The target is UPF0178 protein HMPREF9453_00014, from Bacillota.

Target sequence: MKVLIDGDGCPVIAETERAAALYGLEVLIFCDTSHLISSRTSRVILVDQGRDAADWAIISAAKKGDLVITQDYGLASLVLSRKAYGFHQNGWQYRDENIESLLMERYEAGKARRSARNHLKGPPKRDKRQNELFFQRLCAFLEKVKDK

Starting nanobody binder, numbered sequentially along its chain: QVQLVESGGGLVQAGGSLRLSCAASGRTDRIDATGWFRQAPGKEREIVGAIDSVLDNIYYADSVRGRVTISRDYAQNTVYLQMNSLKPEDTAVYYCAASFRVILGRRGVAKYYDYWGQGTQVTVSS

Modelled complex:
């Protein structure tokens, strides 16, 4: 199992690296050339700017049983089609059972923003406790799958 | 803290072959990608090809595709550029460059490479 991080807007890179280190897993971080990421422990993969370049690179590198960390529901859908695991930055797993509902939520939210004349309230500001919760949930997931 | 030394340049007749070497020393365990570049007189530096050790990708520029091969010797920390069917327009100073990152997009952008060799001259006579 490799751990692949969609680095675009990922607030849990350090927590993912911490969890991967506990289980001896290699980490690849995918970032575009406008947001150069450095890591002492992980391999960094530079891709062209744009969602499609990052998606293609991650899907090409992902193998069955690999883990992808992403907030992008479209990429997560592709990850599941490769029989790889997908994990959201809020500490929950993408599954075949939930991916269609998540894609519908994104569609509905995008439609509301394009048609809305009122200002929708943005999501709550992320705090450091959410990152620690992600770490704990990711470790629980990795513990469950290590014996498979 | 990485040093790169190119060797194997020289004078060769058109249609000939040459193998360039890029020997790395220092913290070579951190090198994830190596690129070969060239700069002809009066032209900008351009990529020839690149190899990475993480995803096992090899890239060749269109201008040299089918005529060059990049290979690696992990035991000697050396990357090779085998050039065949050489043409006068291949005359240039050839540089190797190393990165601590794998570069999938815009591989010819020099600023993405952290270390550079001093170059080796290749001259192809007609």

All structures here, and every verdict on whether a mutation helps or harms binding, are computed rather than measured.

## Candidate 1: position 101

Mutating the binder's Arg101 to Ile, in CDR3, gives a variant predicted to bind more strongly than the starting design, our initial reference. The arginine hydrogen-bonds to target Ser38 and the backbone of Ile37, and rests against Val44 and Leu46 on a target strand. Isoleucine gives up the hydrogen bonds but keeps both nonpolar contacts. Elsewhere, binder Leu104 now reaches target Val47, and binder Arg106 meets target Thr33.

A compact hydrophobic side chain may suit this greasy patch better than a long, charged one. This candidate becomes the reference.

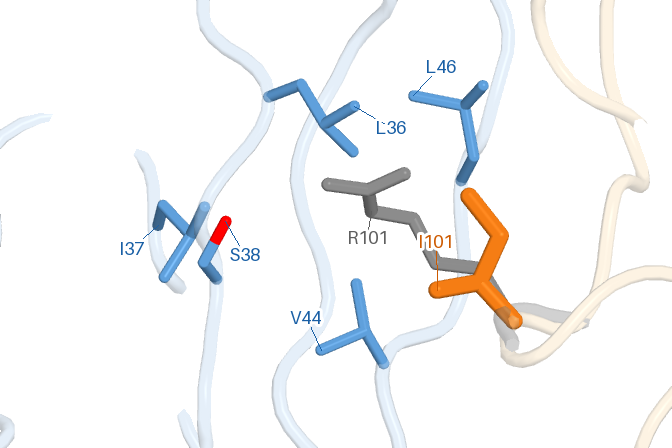
Arg101 to Ile, with the old side chain in gray, the new one in orange, and target Leu36, Ile37, Ser38, Val44 and Leu46 in blue. Here and below, any dashes link polar atoms that lie close in one sampled model; the text follows the consensus of the predictions, so the two can differ.

## Candidate 2: positions 101 and 105

Scoring of Ile101 to Val with Gly105 to Asp, both in CDR3, places predicted binding far below the reference. In the reference, Ile101 touches target Val44 and Leu46, and Gly105 forms a backbone hydrogen bond with that same leucine. The variant cannot be placed reliably on the target, so its contacts are unknown. A charge beside a hydrophobic patch could be costly, but this pair alone cannot show which mutation is responsible.

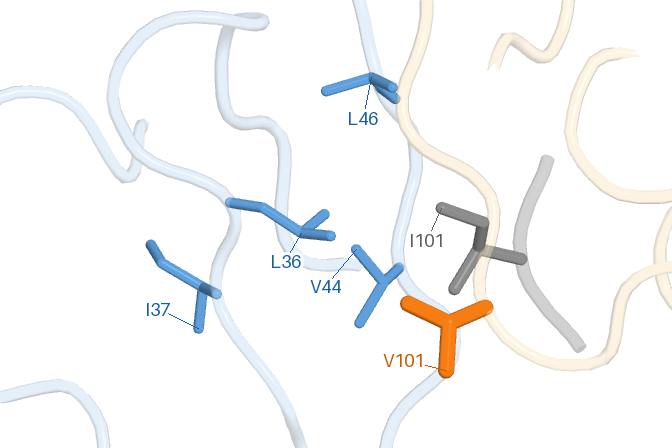
Ile101 to Val, overlaid on the earlier design's pose, with target Leu36, Ile37, Val44 and Leu46.

## Candidate 3: positions 104 and 112

Modeling suggests that Leu104 to Tyr with Tyr112 to Leu greatly loosens binding relative to the reference. In CDR3, Leu104 lies against target Ile45 and Val47 and pairs its backbone with target Leu46, which binder Tyr112 also touches. With the aliphatic and aromatic side chains exchanged, no dependable binding geometry emerges. Shape may matter here as well as hydrophobicity, and neither mutation is kept.

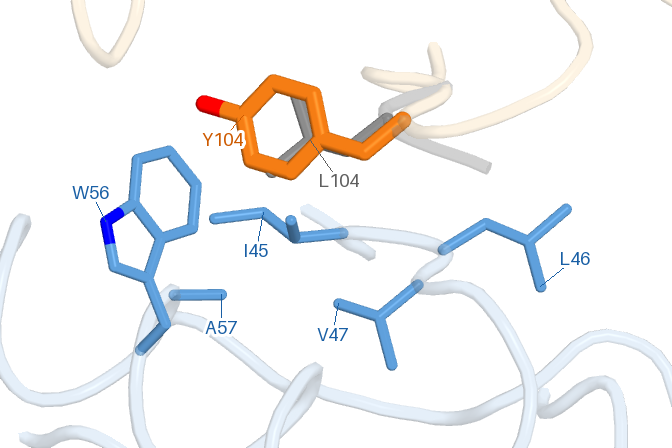
Leu104 to Tyr, with target Ile45, Leu46, Val47, Trp56 and Ala57.

## Candidate 4: position 103

Once Ile103 to Leu is made in CDR3, the predicted interaction is weaker than in the reference. Isoleucine only grazes target Leu46, whereas leucine settles against it, as does binder Arg106. These added contacts do not explain the loss, a reminder that more contact need not mean a better design. Ile103 stays.

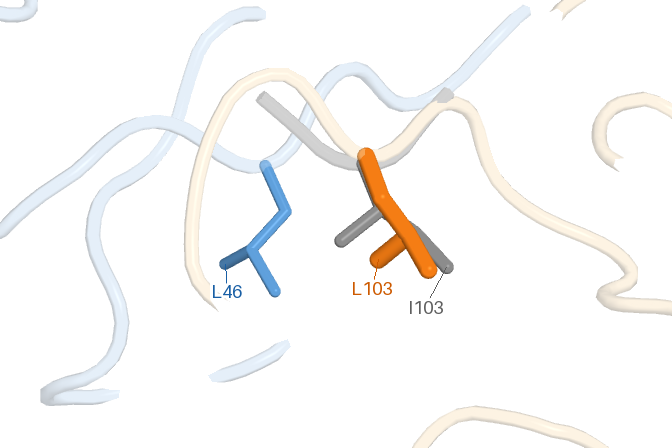
Ile103 to Leu, with target Leu46.

## Candidate 5: positions 106 and 112

The variant combining Arg106 to Met and Tyr112 to Gln is expected to bind much less strongly than the reference. Both sit in CDR3: Arg106 touches target Thr33 and makes a backbone hydrogen bond to target Asp48, while Tyr112 covers target Leu46. The variant's placement is uncertain. Glutamine may be a poor substitute for an aromatic ring against leucine, but the two effects cannot be separated, and both mutations are dropped.

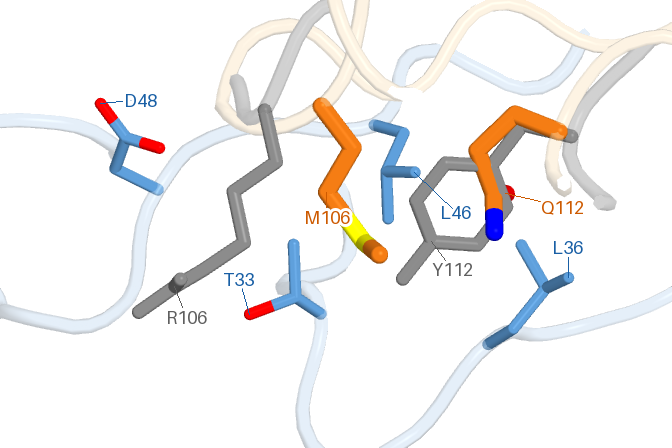
Arg106 to Met and Tyr112 to Gln, overlaid on the earlier design's pose, with target Thr33, Leu36, Leu46 and Asp48.

## Candidate 6: position 32

The calculation puts Asp32 to Ser, in CDR1, far below the reference. Aspartate forms a salt bridge with Arg43 on the target strand. Serine still touches that arginine and hydrogen-bonds to it, but offers no opposite charge, which plausibly accounts for the loss in this setting. The reference is unchanged.

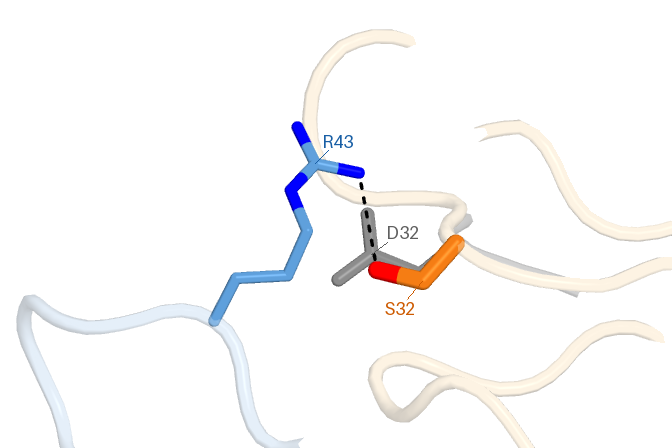
Asp32 to Ser, with target Arg43.

## Candidate 7: positions 32 and 105

The modeled complex suggests that Asp32 to Ser together with Gly105 to Val tightens binding relative to the reference. Ser32 again trades the salt bridge with target Arg43 for a hydrogen bond. In CDR3, Gly105 offers only a backbone hydrogen bond to target Leu46; Val105 instead nestles among target Thr33, Leu46, Val47 and Asp48. Binder Asp29 gains a backbone hydrogen bond to target Arg43, while binder Arg106 lets go of target Thr33 and Asp48.

Because the serine alone does badly on the same reference, the credit goes to the valine, which probably fills space that glycine leaves empty. Both mutations enter the new reference.

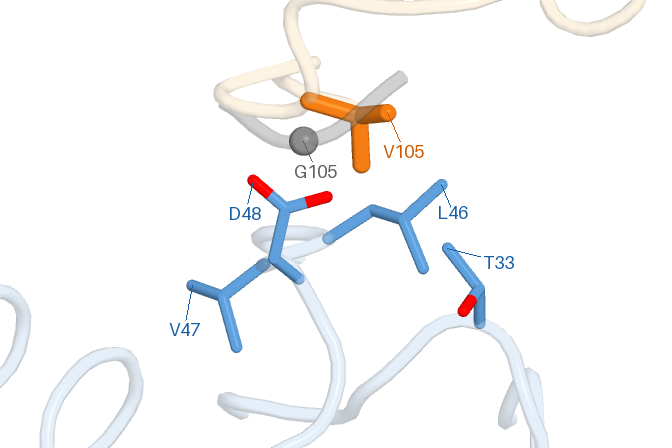
Gly105 to Val, with target Thr33, Leu46, Val47 and Asp48.

## Candidate 8: position 56

With Asp56 to Gly in CDR2, the predicted interaction stays about as strong as in the reference. Neither residue makes lasting contact with the target, which is consistent with the charge mattering little here. The mutation is not carried forward.

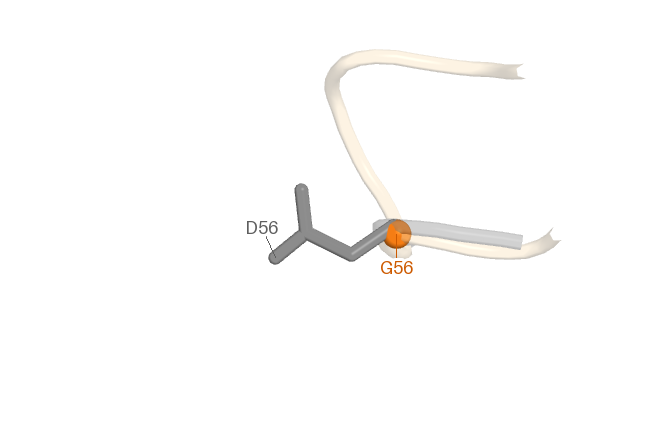
Asp56 to Gly, with no target residue near enough to be drawn.

## Candidate 9: position 102

The Val102 to Leu variant is predicted to bind far less strongly than the reference. Either residue at this CDR3 position pairs its backbone with target Val44 and Leu46 and leans on target Ile45. The differences lie elsewhere: binder Leu55 loses its contact with target Ile45, and binder Arg30 gains a hydrogen bond to the backbone of target Arg40.

The longer leucine may disturb the packing around target Ile45, and it lacks the beta-branching that favors an extended backbone. Val102 is retained.

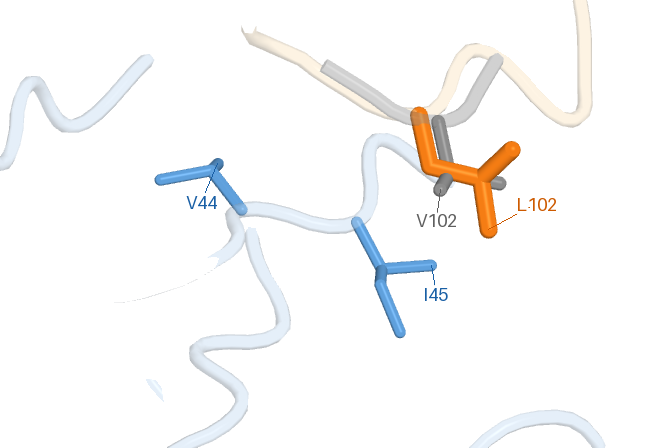
Val102 to Leu, with target Val44 and Ile45.

## Candidate 10: position 111

Scoring places Lys111 to Arg about level with the reference in predicted binding. The mutation preserves the positive charge, and although it lies in CDR3, neither side chain engages the target consistently. The reference keeps its lysine.

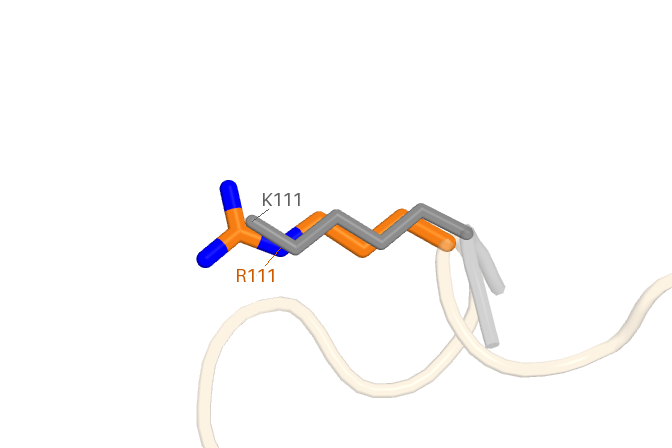
Lys111 to Arg, with no target residue close enough to show.

## Candidate 11: positions 102 and 112

Modeling indicates that Val102 to Ile with Tyr112 to Asn loosens binding sharply compared with the reference. Val102 normally holds target Val44, Ile45 and Leu46 through its backbone and side chain, and Tyr112 rests on target Leu46. The variant yields no trustworthy complex. Isoleucine keeps the beta-branching, so its extra bulk, the missing aromatic ring, or both could be responsible. Neither mutation is adopted.

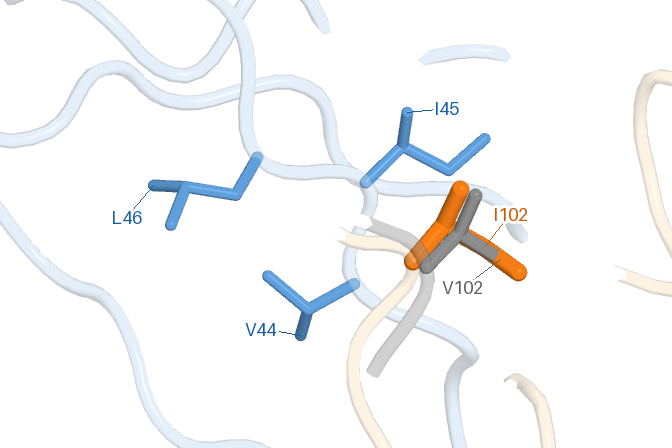
Val102 to Ile, with target Val44, Ile45 and Leu46.

## Candidate 12: positions 54 and 104

Once Val54 to Gly and Leu104 to Gln are made, the computed interaction is severely undermined relative to the reference. Val54, in CDR2, lies against target Leu28 and Arg43, and Leu104 against target Ile45 and Val47. The new contacts cannot be read with confidence. Both mutations remove nonpolar surface from the interface, a likely cost that cannot be assigned to either alone. The reference stands.

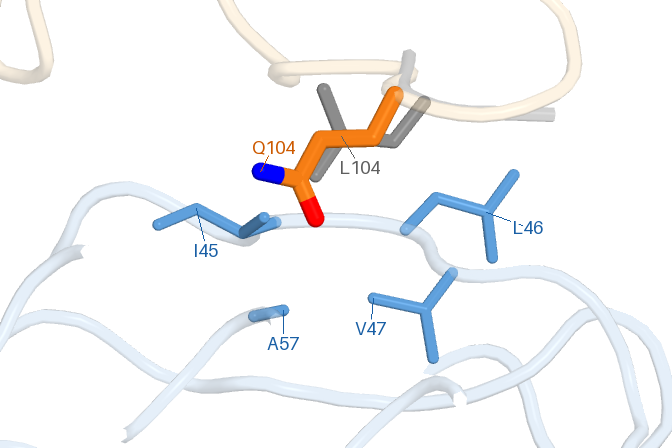
Leu104 to Gln, with target Ile45, Leu46, Val47 and Ala57.

## Candidate 13: position 55

The Leu55 to Gln variant is expected to bind much more weakly than the reference. From CDR2, Leu55 joins binder Val102 and Leu104 around target Ile45. With glutamine, the model finds no convincing placement for the binder. This single mutation suggests that a polar amide cannot replace leucine in the hydrophobic cluster, and it is discarded.

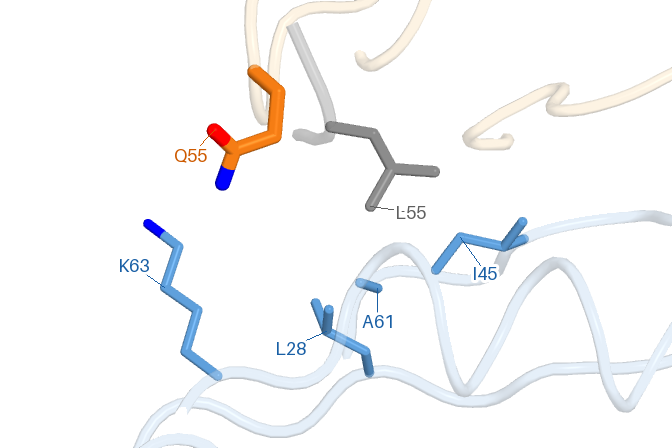
Leu55 to Gln, overlaid on the earlier design's pose, with target Leu28, Ile45, Ala61 and Lys63.

## Candidate 14: positions 107 and 109

Scoring of Arg107 to Lys with Val109 to Pro places predicted binding above the reference. Neither original CDR3 residue has a stable target contact. Afterward, Lys107 makes a backbone hydrogen bond to Asp48 in a target loop, and binder Arg106 regains its own backbone bond to that residue.

Pro109 stays off the interface. It may restrict CDR3 to a shape that presents the backbone to the target, although neither mutation is tested alone. Both pass into the new reference.

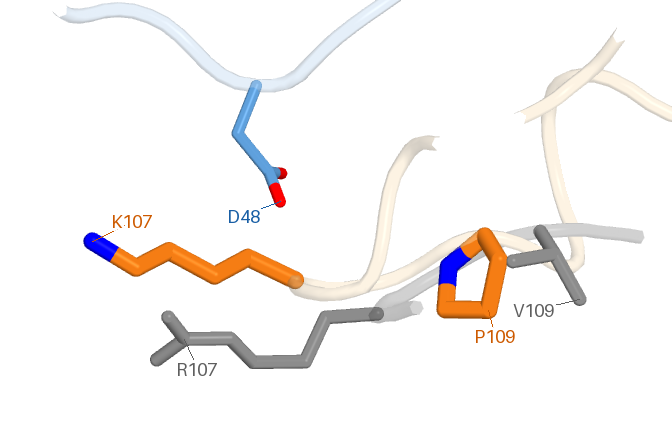
Arg107 to Lys and Val109 to Pro, with target Asp48.

## Candidate 15: position 101

The modeled complex suggests that Ile101 to Val leaves binding about the same as in the reference. The shorter valine keeps the contact with target Val44 and loses the one with target Leu46, so either compact hydrophobic residue seems adequate. This points to Gly105 to Asp as the likelier problem in candidate 2, though the surrounding sequence has since changed. Ile101 remains.

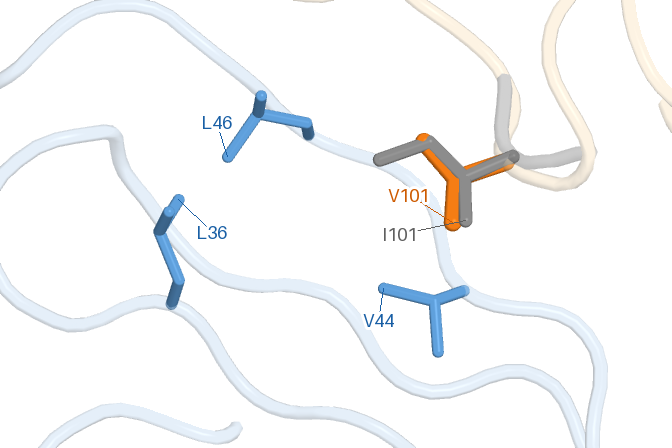
Ile101 to Val, with target Leu36, Val44 and Leu46.

## Candidate 16: positions 54 and 101

With Val54 to Glu and Ile101 to Tyr in place, the predicted interaction is weaker than in the reference. Glu54 forms a salt bridge with target Arg43, but loses valine's contact with target Leu28 and approaches the like charge of target Glu26. Tyr101 keeps the contacts with target Val44 and Leu46 and adds a hydrogen bond to the backbone of target Ile37. Binder Arg30 and Val105 gain backbone hydrogen bonds to target Arg43 and Leu46, respectively.

Repulsion and lost packing may outweigh the new bonds, but the bulky tyrosine could also contribute. Both mutations are set aside.

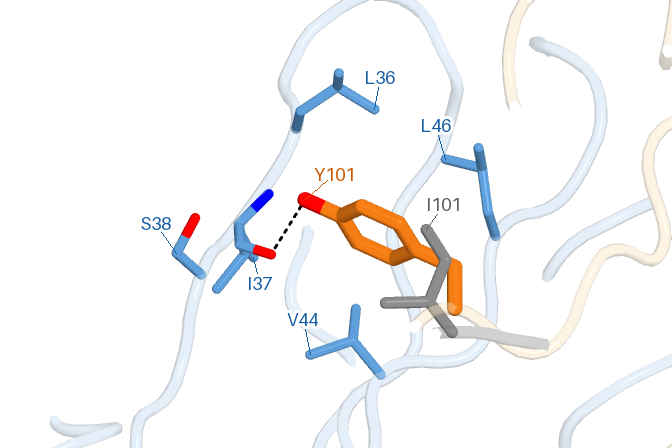
Ile101 to Tyr, with target Leu36, Ile37, Ser38, Val44 and Leu46.

## Candidate 17: positions 104 and 112

The variant carrying Leu104 to Ser and Tyr112 to Ile is predicted to bind far less strongly than the reference. Leu104 covers target Ile45 and Val47, and Tyr112 in this reference touches target Thr33 and Leu46. No reliable arrangement is found for the variant. Serine may be too small and polar, or isoleucine may lack the ring's reach. Neither is kept.

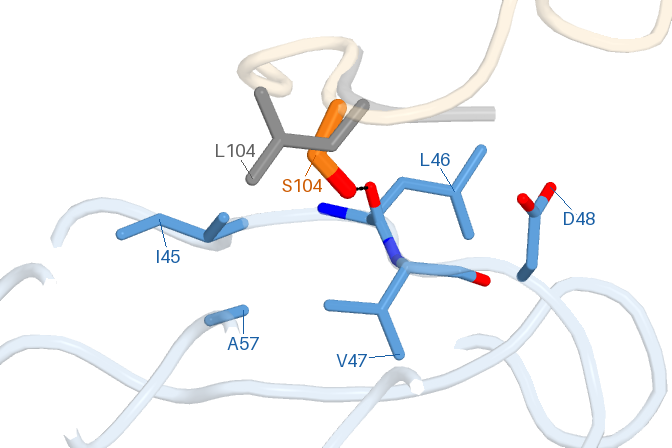
Leu104 to Ser, with target Ile45, Leu46, Val47, Asp48 and Ala57.

## Candidate 18: position 55

The calculation ranks Leu55 to Asp far below the reference. Leucine's contact with target Ile45 disappears, and aspartate finds no steady partner. Binder Ile101 picks up target Leu36, apparently without compensating. As with glutamine, the likely cause is the loss of hydrophobic cover over target Ile45, and Leu55 stays.

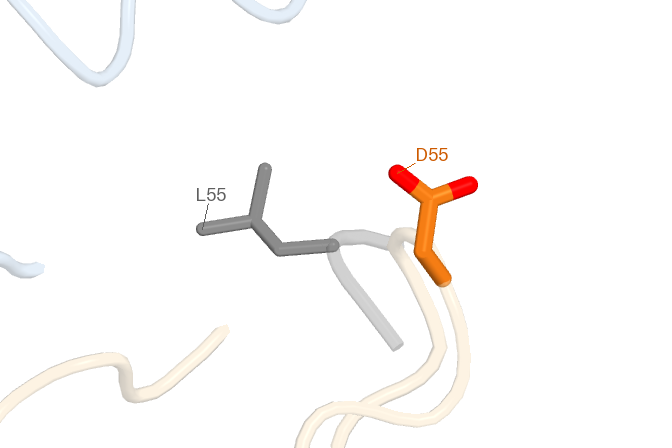
Leu55 to Asp, with the old binder overlaid on the new pose and no target residue near enough to be drawn.

## What the predictions favor

The best design is candidate 14, predicted to bind far better than the start. It carries Asp32 to Ser, Arg101 to Ile, Gly105 to Val, Arg107 to Lys and Val109 to Pro, and its interface is modeled with confidence.

Final sequence: QVQLVESGGGLVQAGGSLRLSCAASGRTDRISATGWFRQAPGKEREIVGAIDSVLDNIYYADSVRGRVTISRDYAQNTVYLQMNSLKPEDTAVYYCAASFIVILVRKGPAKYYDYWGQGTQVTVSS

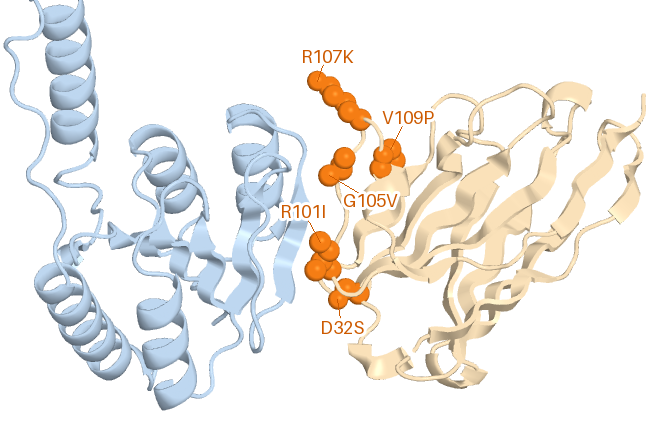
The whole final complex, with the target in pale blue, the binder in pale orange and the side chains that differ from the start as orange spheres.

The predictions favor a binder that pairs its CDR3 backbone with the target strand from Arg43 to Val47 and covers that strand's hydrophobic side chains. Binder Val102 and Leu104 supply the pairing and, with Leu55, surround target Ile45. Compact nonpolar residues suit the neighboring binder positions: Ile or Val at 101, and Val at 105. Binder Val54, Leu104 and Tyr112 look worth preserving, though each is only ever mutated alongside another residue.

Polar contacts belong at the ends of the strand. Binder residues 106 and 107 make backbone hydrogen bonds to target Asp48, and binder position 32 meets target Arg43. Serine there is carried along with Val105, but on its own is predicted to be much worse than aspartate.

The predictions argue against polar or charged residues at binder position 55, a larger side chain at 102 and leucine at 103. More tentatively, they also disfavor acidic residues at 54 and 105.